# Side-chain preferences of a minibinder on a DUF4411 family protein

A helical surface that mixes hydrophobic side chains with amides and charged groups poses a chemical problem: a binder must cover the nonpolar patches without burying polar groups unpartnered. The DUF4411 family protein of *Macrococcus canis* presented such a site, and a 64-residue minibinder met it with three β-strands and adjoining loops. All structures and outcomes described here were computed predictions, untested by experiment.

Target sequence: MMYLIDSNCLIEAYRRYYSFDIVPTFWEKFLITYQHSIFLIDKVRDELCSKSNKHKDDLQLWVEANCCFKEKVILSNQQKYVDKYAEILQFIYDAPQYKTSSFIEWSNNINKADPWLIAVASIDM

Starting binder sequence: SLPFSDEELDAILRAKFGLSEDESVEELKREGRLIYSRRGQIVVASFLDKDGNLKLEVIVAKRN

In silico complex, binder last:
Amino acid sequence: MMYLIDSNCLIEAYRRYYSFDIVPTFWEKFLITYQHSIFLIDKVRDELCSKSNKHKDDLQLWVEANCCFKEKVILSNQQKYVDKYAEILQFIYDAPQYKTSSFIEWSNNINKADPWLIAVASIDM
Amino acid sequence: SLPFSDEELDAILRAKFGLSEDESVEELKREGRLIYSRRGQIVVASFLDKDGNLKLEVIVAKRN
């Protein structure tokens, strides 16, 4: 069973519930689970690792310190995912019930993780 | 009417990704460094430059 996880899941867990200082065992168990059934896509990893040196929080440092987040990651720059992204975007472009603003949001946000998560999930899940 | 001829798309991709005269769209595709998909008015393209940076573009053909 494959589970894709978005940036907000980890950010909210870190900010609101499970600090590394107080609940390190949550993050240890997350790593074990990740090796079996959880995947990041490259865009999610990049969002989590977006800050420069002095602005890195403990979450980013932890992601960077654990090689599984480099080695076990779905790369979105594959023909099948690019094909799906284009298919979805053309569907939005053609849909009479969607406003032009929805299309602009998706086309201008091609570097954001959420649309790519949908494309990957549509193929692999 | 097709939204883009092959020559037009080649020119657009070259401009968007800053390809030099000695870089060929066909060669980059064979190398796996350029990936794109055409769907109606939409092209989604991905380019991995020689420094390992991934560049992404959406290209929309204008309707008449």

Every substitution was made in the binder, and each variant was compared with the current lead, the best design up to that point. Residues belong to the binder unless identified as the target's.

## The sheet face and adjoining loops

The first variant carried R39->H/V44->I. R39, on the first strand, had formed a salt bridge with target D83 and lain against target A86 and Q90, while V44, on the second, had covered target V82, Y85 and A86. The pair greatly weakened predicted affinity. No reliable binding mode emerged, and lost charge or added bulk could each have been responsible.

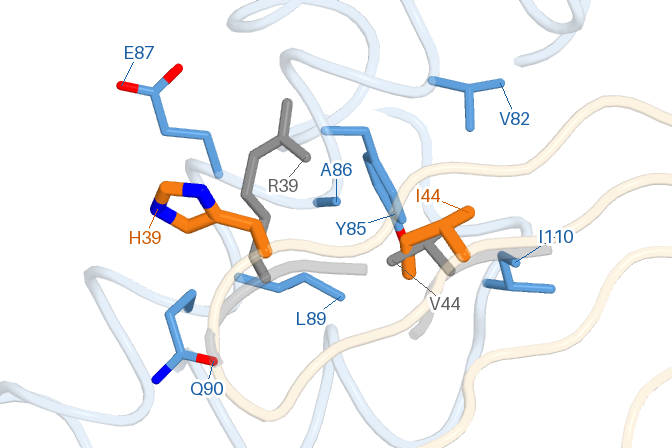
R39->H/V44->I near target V82, Y85, A86 and Q90, with old side chains in gray, new ones in orange and target residues in blue. Dashes in these pictures mark polar contacts in a single prediction; the text goes by what most predictions agree on, which may be fewer bonds.

G40->T/R63->W altered two loop residues. G40 had only grazed target Q90, whereas R63 had rested on target Y93, hydrogen-bonded to it and paired with the charge of target D94. In the prediction, the substitutions seemed to hurt binding severely. The binder could not be placed with confidence, perhaps because it needed the glycine's flexibility, the arginine's polar contacts, or both.

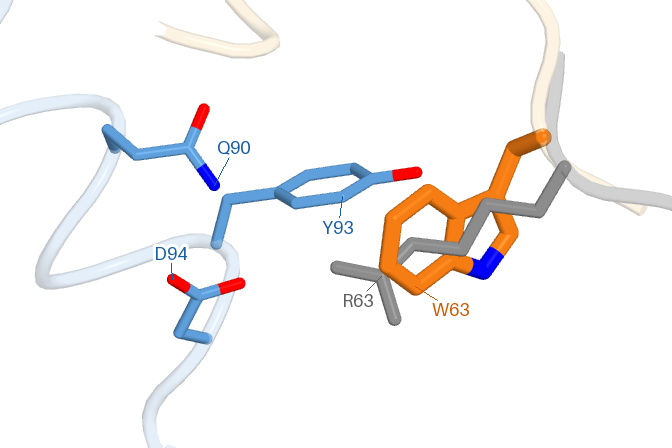
R63->W, laid onto the earlier design's pose, with target Q90, Y93 and D94.

L56->R replaced a third-strand leucine that had touched target I110, N111 and W116. The binder bearing it was predicted to engage the target far less tightly than the current lead. Its position was uncertain, but a long cation plausibly fitted poorly in this recess, close to the like charge of target K43.

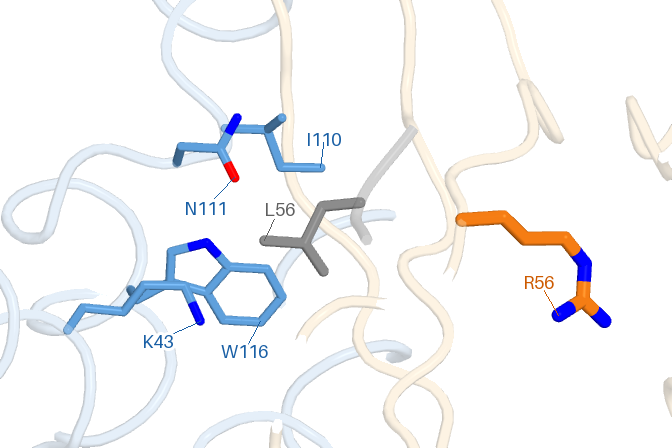
L56->R, laid onto the earlier design's pose, with target K43, I110, N111 and W116.

I35->R exchanged a first-strand isoleucine that had sat against target Q78, Q79 and V82. Our model estimated that it sharply diminished binding. No dependable complex was obtained; arginine was probably a poor substitute for compact hydrophobic cover over target V82.

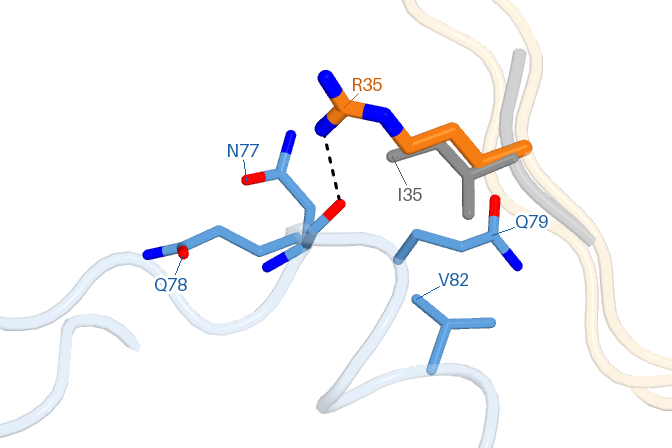
I35->R beside target N77, Q78, Q79 and V82.

## The first strand and its neighbours

R39->Q put a neutral amide in place of the arginine that had bridged to target D83 and touched target A86 and Q90. Against the current lead, it likely lost on predicted binding. Glutamine lay against target A86 and E87 without a salt bridge, suggesting that positive charge was useful beside these acidic residues.

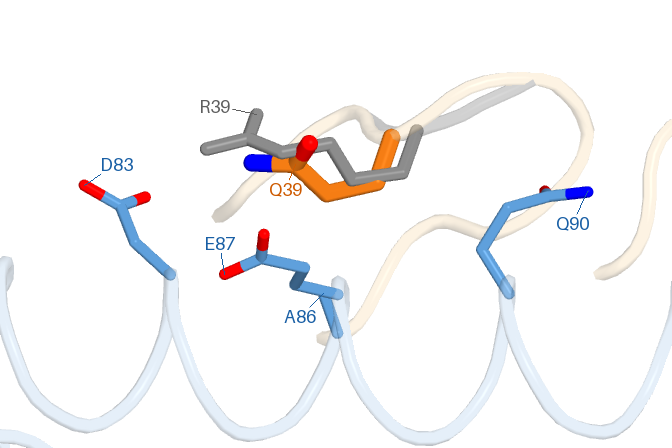
R39->Q with target D83, A86, E87 and Q90.

In S37->D/I42->V, the original serine had contacted target V82 and hydrogen-bonded to target D83. I42 had nestled among target L89, Q90, Y93 and F103, with a backbone hydrogen bond to that glutamine. Given these substitutions, computed binding dropped steeply. The arrangement of the complex was unresolved. Repulsion from target D83 and thinner hydrophobic packing were both plausible causes.

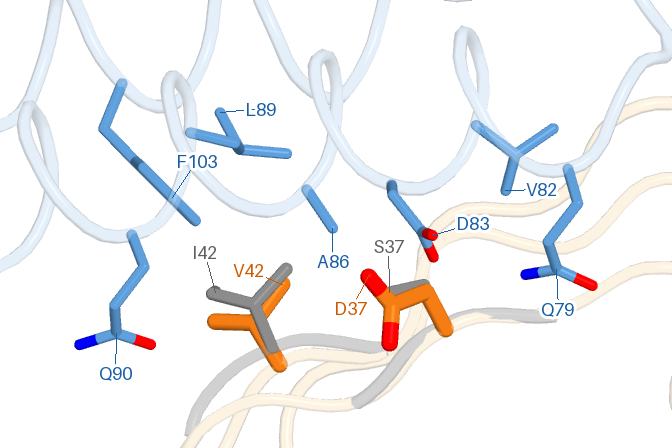
S37->D/I42->V, laid onto the earlier design's pose, with target V82, D83, L89, Q90 and F103.

I35->V/S37->G shortened the isoleucine facing target Q78, Q79 and V82 and removed the serine hydroxyl bonded to target D83. The pair improved predicted affinity, and the variant became the current lead. V35 retained target Q79 and V82, while G37 merely skimmed the helix. R39 gave up its salt bridge to target D83 and reached target E87, and I42 exchanged contact with target Y93 for target A86. Smaller side chains may have let the sheet settle more favorably, although neither substitution could be credited alone.

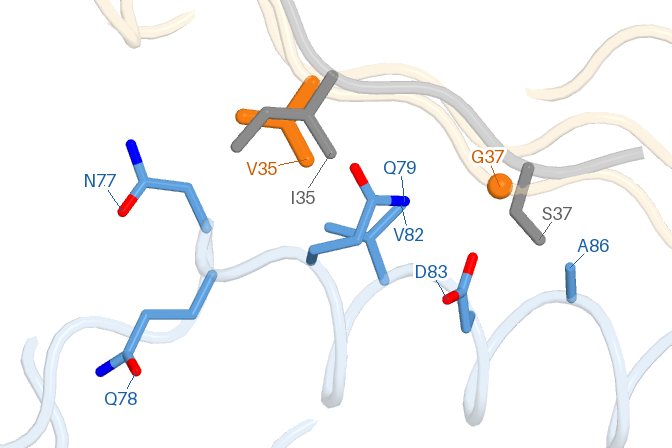
I35->V/S37->G with target Q78, Q79, V82, D83 and A86.

V35->F/R38->N changed the valine lying on target Q79 and V82, along with an arginine that had only brushed target D83. It appeared to hurt modelled binding badly. No credible placement was found. The phenyl ring may have been too large, but the loss of R38 could also have contributed.

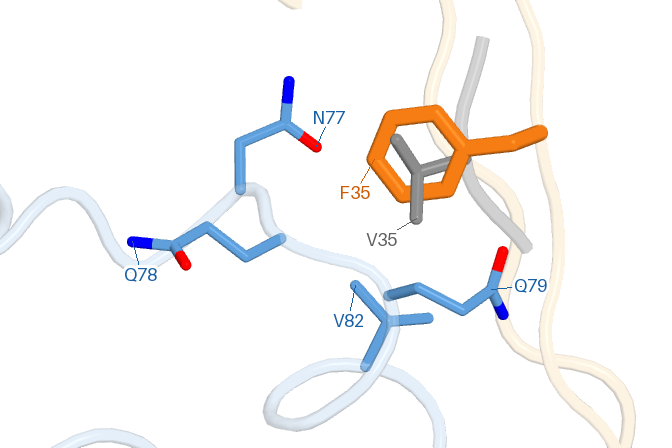
V35->F beside target N77, Q78, Q79 and V82.

R39->M replaced an arginine that now ran along target A86, E87 and Q90 and formed a salt bridge with the glutamate. The resulting binder was expected to engage the target less tightly than the current lead. Methionine touched the same residues but could not form the ion pair. As with glutamine, this pointed to a contribution from charge beyond packing.

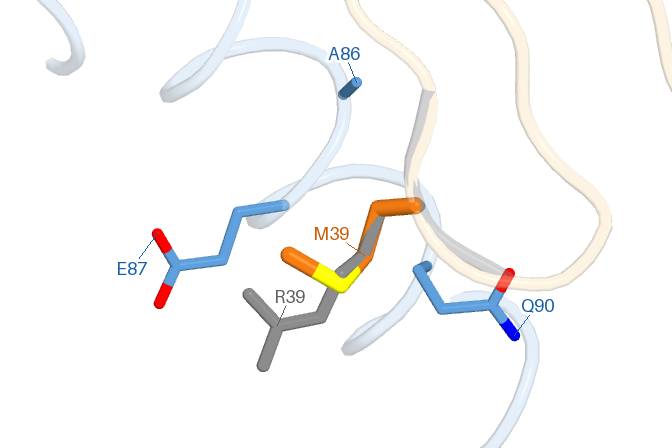
R39->M with target A86, E87 and Q90.

## The aromatic patch and the interface margins

V60->I added one carbon to a third-strand valine seated against target Y93 and F103. The model estimated that binding was greatly diminished. It gave no trustworthy pose, so crowding against the aromatic rings remained a conjecture.

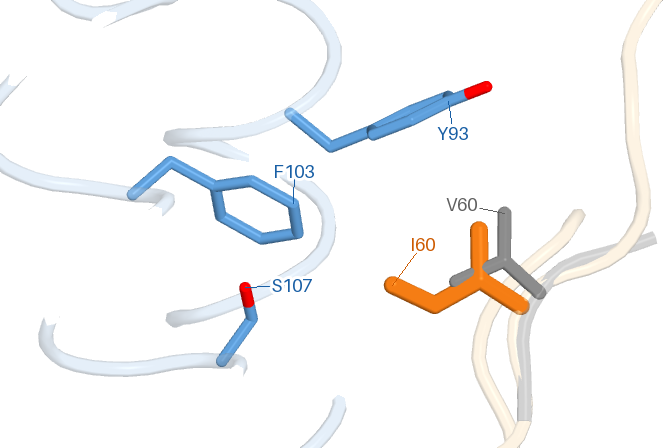
V60->I with target Y93, F103 and S107.

R38->F substituted the arginine that had made only glancing contact with target D83. Against the current lead, the variant likely lost on computed binding, and by a wide margin. Phenylalanine scarcely reached target D83 and A86, so the contacts did not explain the result. Loss of positive charge near an acidic surface was one possibility.

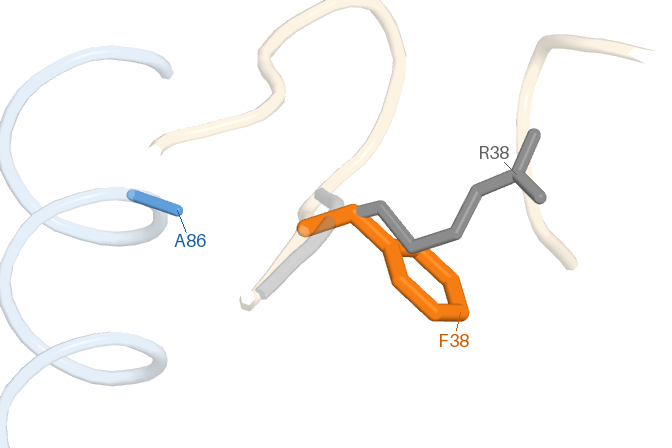
R38->F near target A86.

V60->M placed a longer, unbranched side chain where valine had met target Y93 and F103. Predicted binding fell sharply. Methionine still touched both rings, but the backbone hydrogen bond between I42 and target Q90 disappeared. Together with the isoleucine result, this suggested that extra volume at position 60 disturbed the seating of the neighbouring strand.

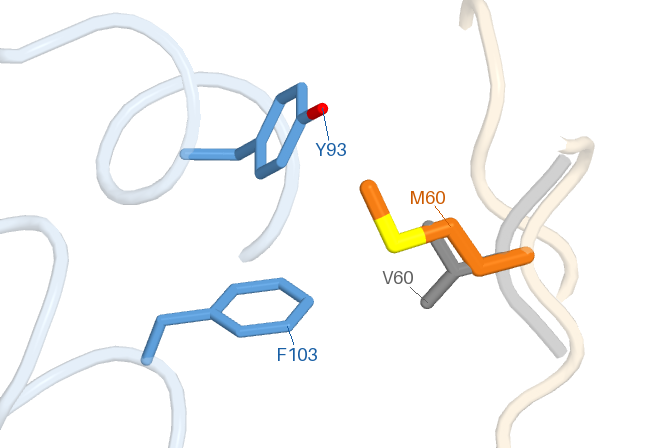
V60->M with target Y93 and F103.

G37->E/G40->L gave side chains to two glycines, the first lightly touching target Q79, V82, D83 and A86, the second target Q90. The pair markedly weakened modelled affinity. No convincing complex formed. Glutamate may have crowded or repelled target D83, though leucine could also have strained the loop.

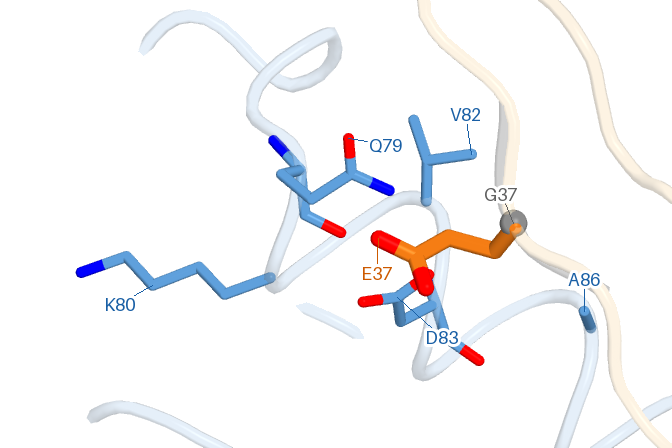
G37->E, laid onto the earlier design's pose, with target Q79, K80, V82, D83 and A86.

## Positions facing the target's loops

S46->G/E57->R altered residues that had made only marginal contact with target N77 and I110, respectively. It seemed to do great harm to predicted binding. The binding mode was indeterminate, and the sparse earlier contacts offered no explanation. Glycine may have destabilized the second strand, or the reversed charge may have been unfavorable.

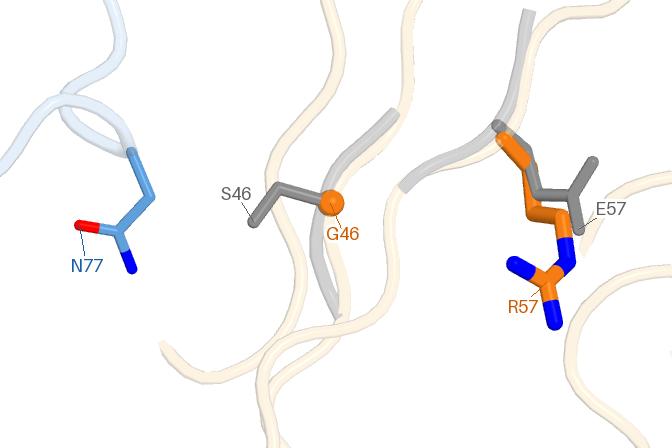
S46->G/E57->R, laid onto the earlier design's pose, with target N77.

L56->Q introduced an amide where leucine had lain against target I110, N111 and W116. The binder bearing it was predicted to engage the target more tightly than the current lead, and replaced it. Glutamine kept contact with target I110 and W116, hydrogen-bonded to target K43, S76 and W116, and made a backbone hydrogen bond with target N111. S46 also settled against target N77. The recess apparently offered polar partners that leucine could not use and that suited a neutral amide, both donor and acceptor, better than arginine.

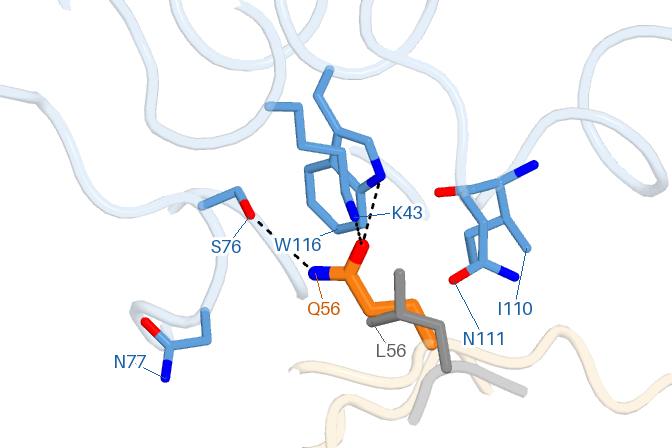
L56->Q among target K43, S76, I110, N111 and W116.

## The ends of the interface

Q41->H replaced a loop glutamine that had leaned on target Y93 and made both backbone and side-chain hydrogen bonds with target Q90. Our model estimated a large decrease in binding. The binder's placement was unreliable; the more rigid imidazole may have been unable to reproduce the amide's bonding geometry.

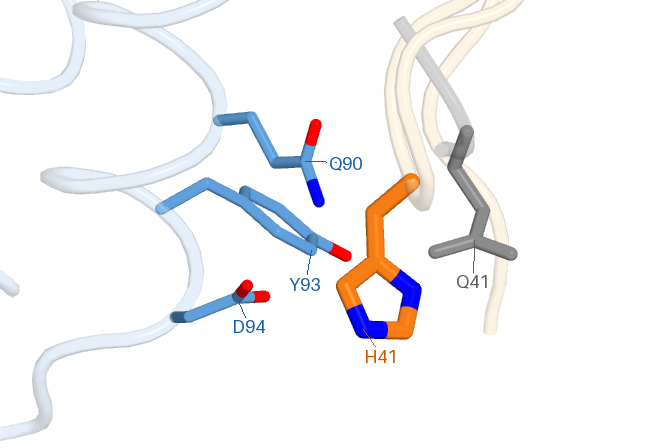
Q41->H with target Q90, Y93 and D94.

V35->E/R63->K changed the valine covering target Q79 and V82 and the arginine that had lain against and hydrogen-bonded to target Y93. Against the current lead, it likely lost heavily on predicted binding. E35 touched target N77, Q78 and Q79 but left target V82, and K63 made no lasting contact. K29 gained a hydrogen bond to target Q79, and E57 gained a salt bridge to target K43 and contact with target I110. Meanwhile, S46 and L54 parted from target N77, and Q56 lost its bond to target K43. The binder had probably shifted, though neither substitution could be singled out.

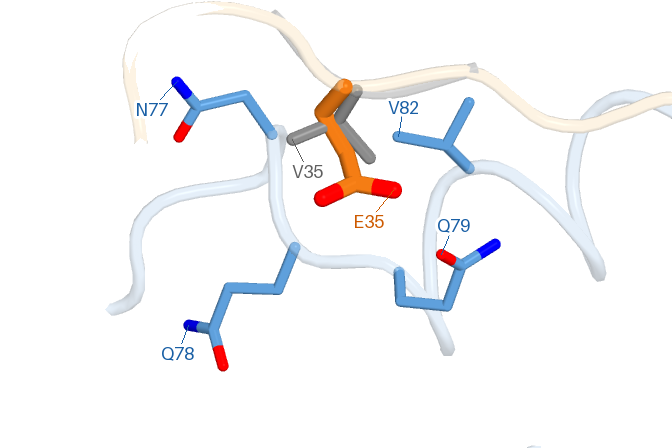
V35->E beside target N77, Q78, Q79 and V82.

## The interface as a whole

The best design carried I35->V/S37->G/L56->Q. It was predicted to bind far better than the starting design, with a confidently modelled interface.

Final binder sequence: SLPFSDEELDAILRAKFGLSEDESVEELKREGRLVYGRRGQIVVASFLDKDGNLKQEVIVAKRN

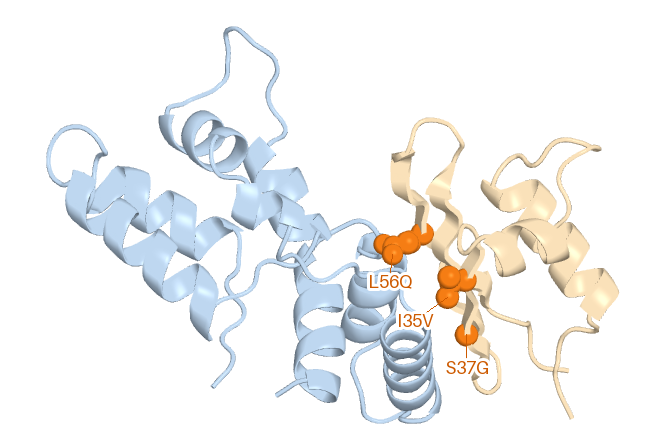
The final complex, with the target in pale blue, the binder in pale orange and side chains that differ from the start as orange spheres.

The predictions favored a compact hydrophobic face on the sheet: V35 and V44 over target V82, I42 and V58 around target L89, and V60 against target Y93 and F103. Backbone hydrogen bonds from Y36 to target Q79, and from Q41 and I42 to target Q90, accompanied this packing. Glycine at position 37 was favored in combination with valine at 35.

Around that face, the predictions preferred glutamine at 56 for the recess by target K43, S76 and W116, glutamine at 41 for target Q90, and arginine at 38 and 39 near the acidic stretch of the helix. R63 was retained against target Y93, though never tested alone. The clearest things to avoid were arginine at 35 or 56, phenylalanine at 38, histidine at 41 and side chains larger than valine at 60. Acidic residues at 35 or 37 and replacements for G40 also fared poorly in the predictions, but were examined only alongside other substitutions.